Q: The target is a pyruvate/ketoisovalerate oxidoreductase catalytic domain-containing protein from Bacillota.

Target sequence: MKYKWQLILSGVGGQGLIACGGLIAEAAILYESKYATLSSSYGVETRGTFTKSDVIISNKEIYYPEVMKEDIVLSLAQVAYDRYVSKVDSDACLVYDNSLIAEPKESKAKQYGFPFTDLARELGNTTVANVIALGTIIKLTGILTEESLLNAIEDAYKEKPKVMELNIKAFKKGVEIAQ

Starting minibinder: GPIKKDVVVRPVDKPPDDEEFEKLVKEIKSGKLKHKRAGKGYKIEVRTEEQLDEVVKIFQENGYSVAVV

A: All structures and binding effects here are computed predictions, presumably sensible but not measured.

Q: Binder Gly39 sits in a loop, grazing target Leu30 and Tyr31. What does Gly39 to Asp do?

A: It is predicted to destabilize the complex greatly, leaving no reliable bound arrangement. The loop may need glycine's small size or backbone flexibility.

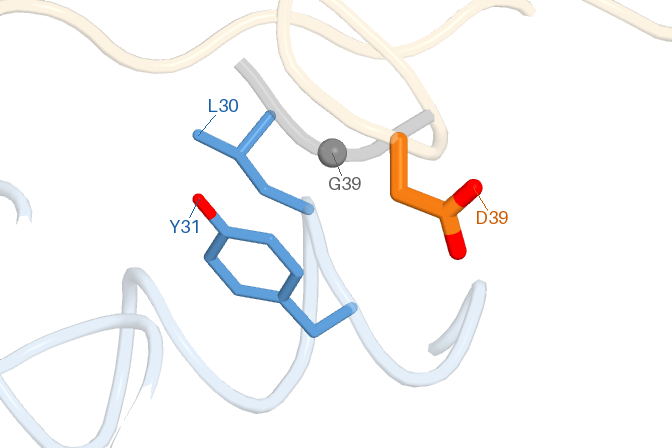
Gly39 to Asp beside target Leu30 and Tyr31, with the old residue gray, the new one orange and target residues blue. In every panel, a dashed line is a polar contact in that particular model; the text follows the consensus of the predictions, so the two can differ.

Q: What about Gly39 to Phe, offering those same neighbors an aromatic ring?

A: Strong destabilization is predicted again, and the binder finds no clear position. Since charged and hydrophobic side chains fare alike, space or loop shape probably matters more than polarity.

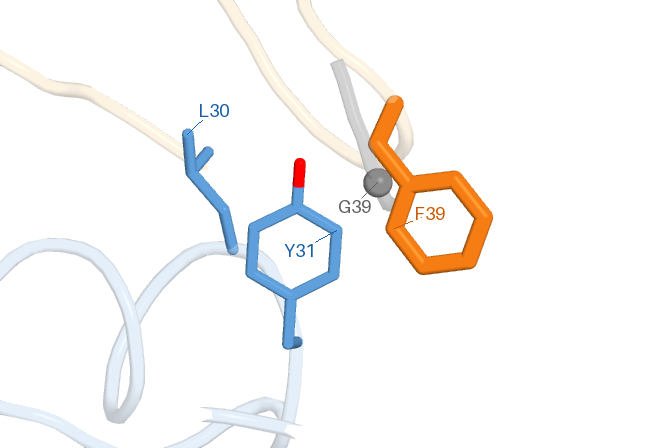
Gly39 to Phe, with target Leu30 and Tyr31.

Q: In the binder's first strand, Val9 only brushes target Leu30. How does Val9 to Ser fare?

A: The complex is predicted to be far less stable, with no dependable pose. So faint a contact does not explain this, but valine's branched, hydrophobic side chain may support the binder's own sheet.

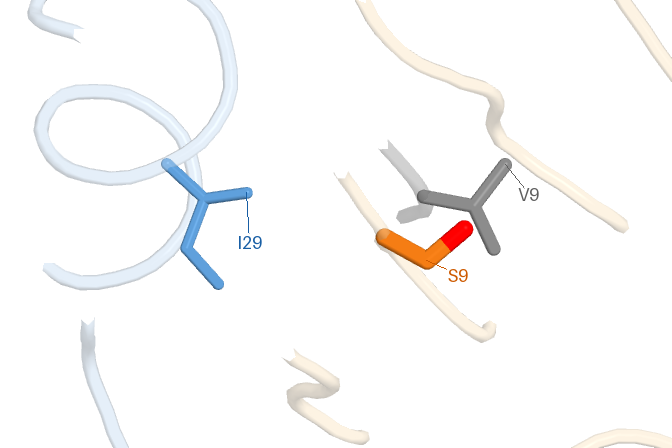
Val9 to Ser, with target Ile29.

Q: Binder Gly41, in the third strand, lies just within reach of target Leu30. What happens with Gly41 to Trp?

A: This substitution is predicted to destabilize the complex severely. The mutant cannot be placed with confidence, perhaps because the large indole has no room.

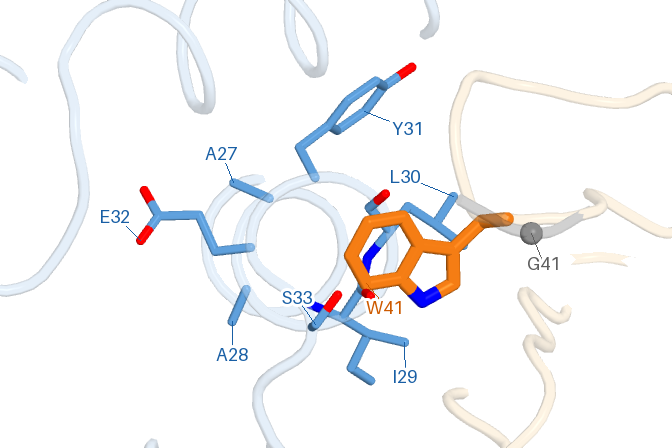
Gly41 to Trp overlaid on the parent pose, with target Ala27 through Ser33.

Q: Back at the loop near target Leu30 and Tyr31, what does binder Gly39 to Ala do?

A: Even a methyl group is predicted to destabilize the complex sharply, and no convincing pose emerges. The loop may adopt backbone angles that suit only glycine.

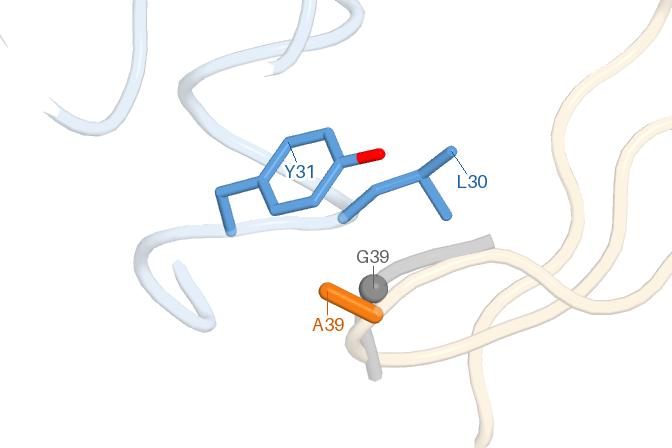
Gly39 to Ala overlaid on the parent pose, with target Leu30 and Tyr31.

Q: And binder Gly41 to Phe, at that light contact with target Leu30?

A: The prediction is a much less stable complex with uncertain placement. As with tryptophan, a bulky ring probably crowds this spot.

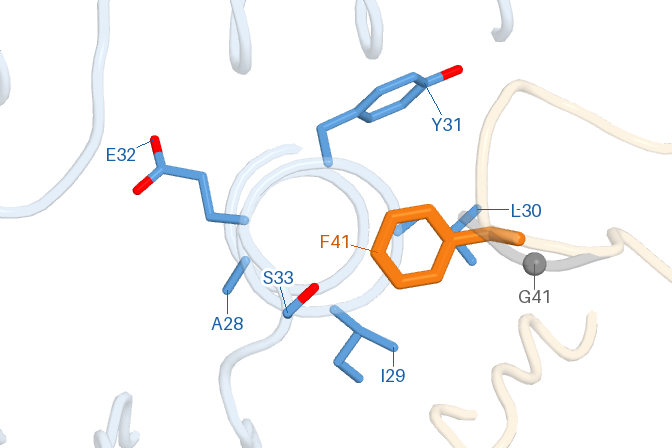
Gly41 to Phe overlaid on the parent pose, with target Ala28 through Ser33.

Q: Lys43, in the binder's third strand, rests against target Glu26 and forms salt bridges with it and Asp155. What comes of Lys43 to Leu?

A: It is predicted to destabilize the complex greatly, with no trustworthy pose remaining. Leucine cannot pair with either carboxylate, so the lost positive charge is the likely cause.

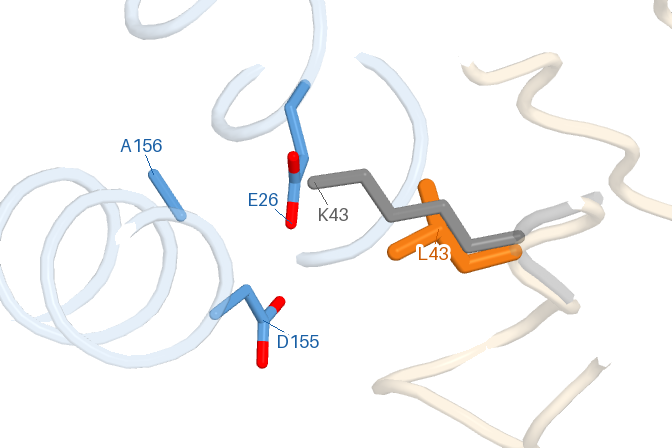
Lys43 to Leu, with target Glu26, Asp155 and Ala156.

Q: Ala67, in the binder's fourth strand, scarcely reaches target Ile29 and Ala36. What about Ala67 to Leu?

A: This is predicted to stabilize the complex, and the mutant becomes the parent sequence. Leu67 nestles against target Ala25, Ile29 and Thr37, probably covering nonpolar surface that alanine leaves open. Nearby contacts adjust: binder Lys36 gains a hydrogen bond to the backbone of target Asp155, while binder Val8 loses its packing against target Ile29.

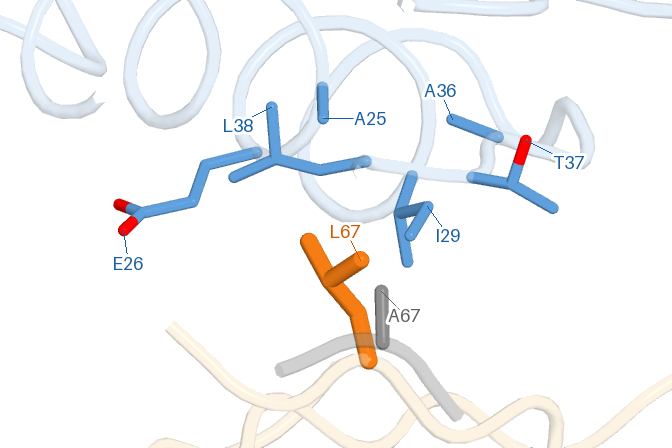
Ala67 to Leu, with target Ala25, Glu26, Ile29 and Ala36 through Leu38.

Q: On the same strand, binder Ser65 skims target Tyr35. How does Ser65 to Phe compare with the new parent sequence?

A: Predicted stability is essentially unchanged, so serine stays. The ring meets target Ile29 and Tyr35, and binder Val8 regains target Ile29, but binder Leu67 loses target Ala25. In this pose, the gains and loss may cancel.

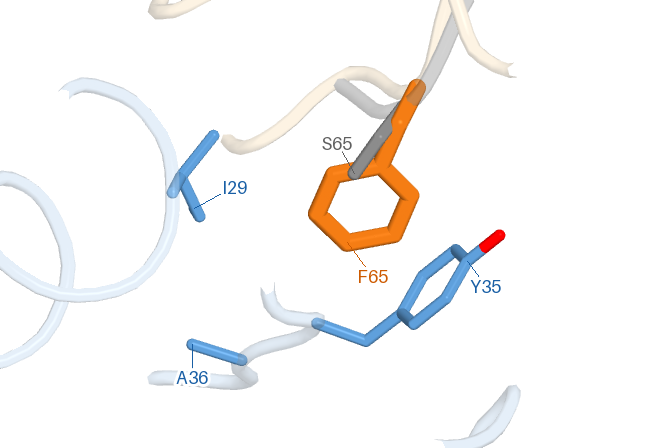
Ser65 to Phe, with target Ile29, Tyr35 and Ala36.

Q: Arg10, in the binder's first strand, hydrogen bonds to the backbone of target Ile29, Ser33 and Lys34, and leans on the first two. What does Arg10 to His do?

A: Marked destabilization is predicted, with no well-defined pose. Histidine's short, rigid side chain may be unable to aim its polar groups at that backbone.

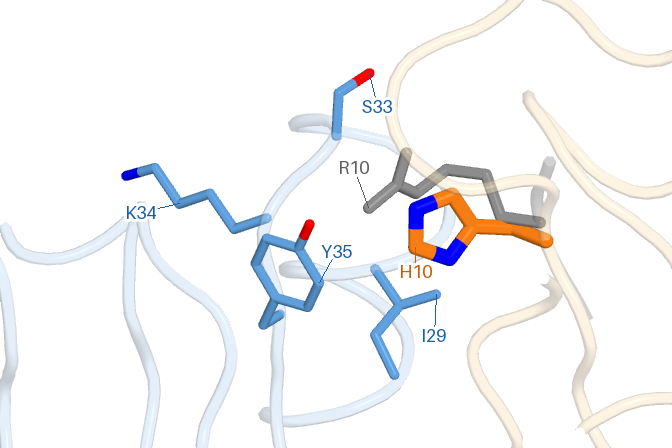
Arg10 to His, with target Ile29, Ser33, Lys34 and Tyr35.

Q: Binder Ala38, in the second strand, makes glancing contact with target Leu30, Tyr31 and Asp155. And Ala38 to Ile?

A: The substitution is predicted to destabilize the complex strongly. Isoleucine does press against target Leu30 and Asp155, but binder Lys36 loses its hydrogen bond to the Asp155 backbone, and binder Lys43 loses its packing against Leu30. The added bulk seems to displace useful neighbors.

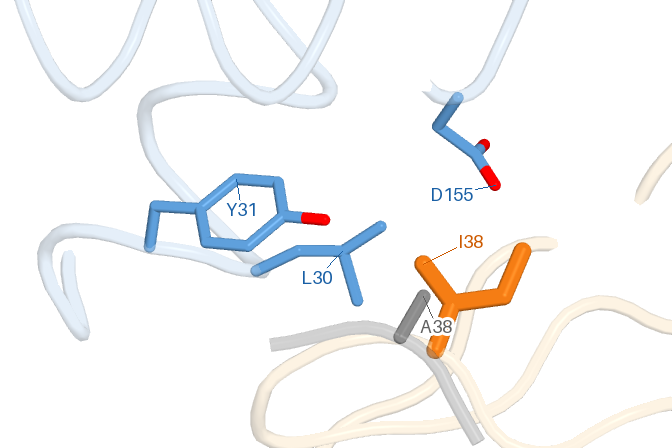
Ala38 to Ile, with target Leu30, Tyr31 and Asp155.

Q: With Leu67 in the binder, Gly39 still grazes target Leu30 and Tyr31. How does Gly39 to Ala fare here?

A: Once more the predicted complex is far less stable and has no settled pose. The loop's apparent need for glycine persists.

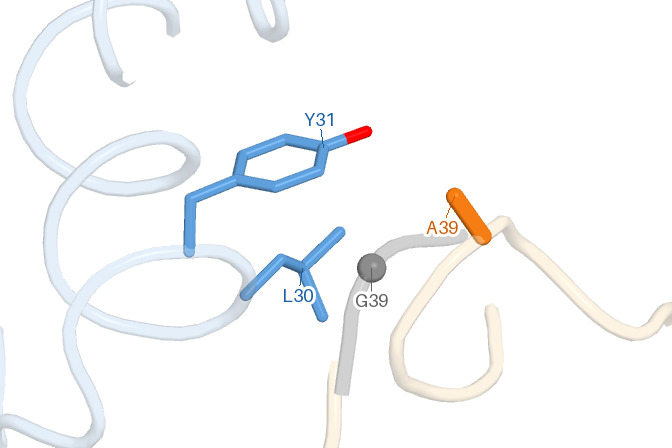
Gly39 to Ala, with target Leu30 and Tyr31.

Q: Tyr42, in the binder's third strand, has only marginal contact with target Leu30. What about Tyr42 to Lys?

A: It is predicted to destabilize the complex severely, leaving the binder's position unresolved. The interface contacts do not account for this; the ring may help hold the binder's fold together.

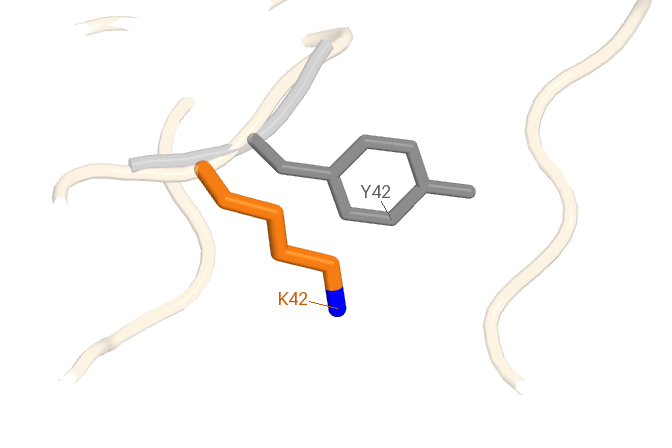
Tyr42 to Lys, with no target residue near enough to be drawn.

Q: Returning to binder Arg10 and its bonds to the backbone of target Ile29, Ser33 and Lys34, what does Arg10 to Gln do?

A: Glutamine is predicted to stabilize the complex, and it joins Leu67 in the parent sequence. It lies against target Ile29 and Tyr35 and hydrogen bonds to the backbone of Lys34 and Ala36. The binder shifts, and its Lys4 and Asp6 form salt bridges with target Glu159 and Lys158, respectively. Binder Lys36 no longer sits near the like charge of Lys158, although both it and binder Lys40 give up hydrogen bonds to the target backbone. The flexible amide may permit a better overall fit than arginine or histidine allows.

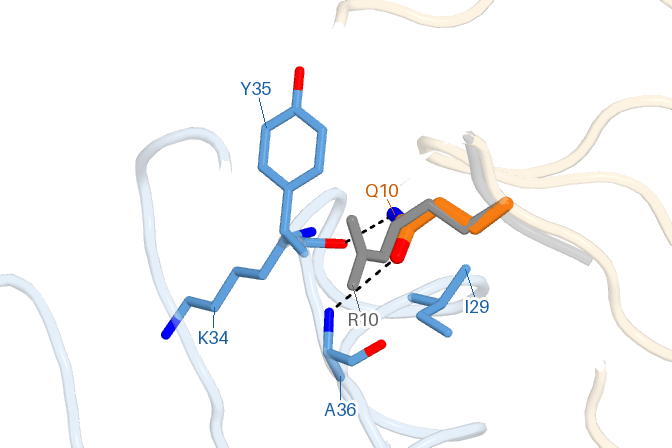
Arg10 to Gln, with the old binder overlaid on the new pose beside target Ile29, Lys34, Tyr35 and Ala36.

Q: Binder Ser65 now brushes target Ala36 and Thr37. What does Ser65 to Phe do in this parent sequence?

A: Here it is predicted to stabilize the complex, and it is kept. The ring settles against target Ala25, Ile29, Thr37 and Leu38, while binder Leu67 trades target Ala25 and Leu38 for Gly22. The shifted pose probably points phenylalanine at a hydrophobic patch it previously only edged.

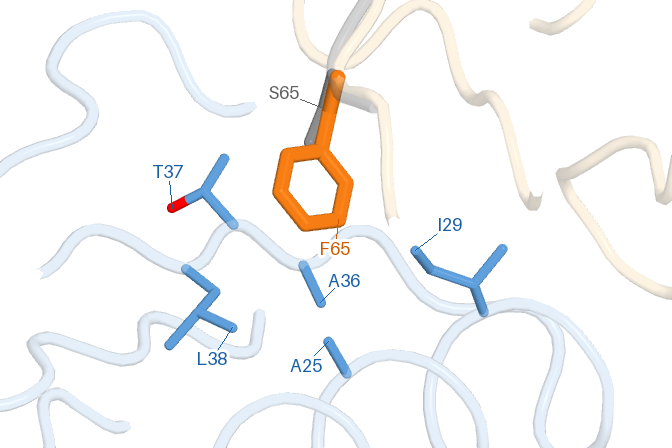
Ser65 to Phe, with target Ala25, Ile29, Ala36, Thr37 and Leu38.

Q: Which design is best overall?

A: The mutant combining Ala67 to Leu, Arg10 to Gln and Ser65 to Phe. Its interface is confidently modelled, and its complex is predicted to be far more stable than the starting one.

Final sequence: GPIKKDVVVQPVDKPPDDEEFEKLVKEIKSGKLKHKRAGKGYKIEVRTEEQLDEVVKIFQENGYFVLVV

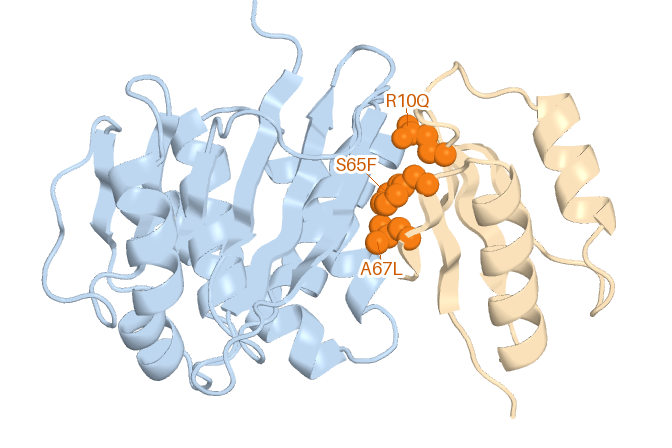
The whole final complex, with the target pale blue, the binder pale orange and side chains that differ from the start as orange spheres.

Q: What does this target want from a binder?

A: The predictions favor large hydrophobic side chains, binder Phe65 and Leu67, over the target surface around Gly22, Ala25, Ile29 and Leu38. They also favor a flexible hydrogen-bonding side chain, binder Gln10, against the target backbone at Lys34 and Ala36. Phe65 helps only in the pose that comes with Gln10.

Around that center, charges are complementary: binder Lys43, Lys4 and Asp6 pair with target Asp155, Glu159 and Lys158, respectively. Binder Val8, Val12 and Lys40 add packing or backbone hydrogen bonds, though no substitution tests them.

Near target Leu30, the predictions favor keeping the binder small, with glycine at 39, no aromatic ring at 41 and alanine over isoleucine at 38. They also argue against removing the charge of binder Lys43, or swapping Val9 and Tyr42 for more polar residues, since these may support the fold despite hardly meeting the target.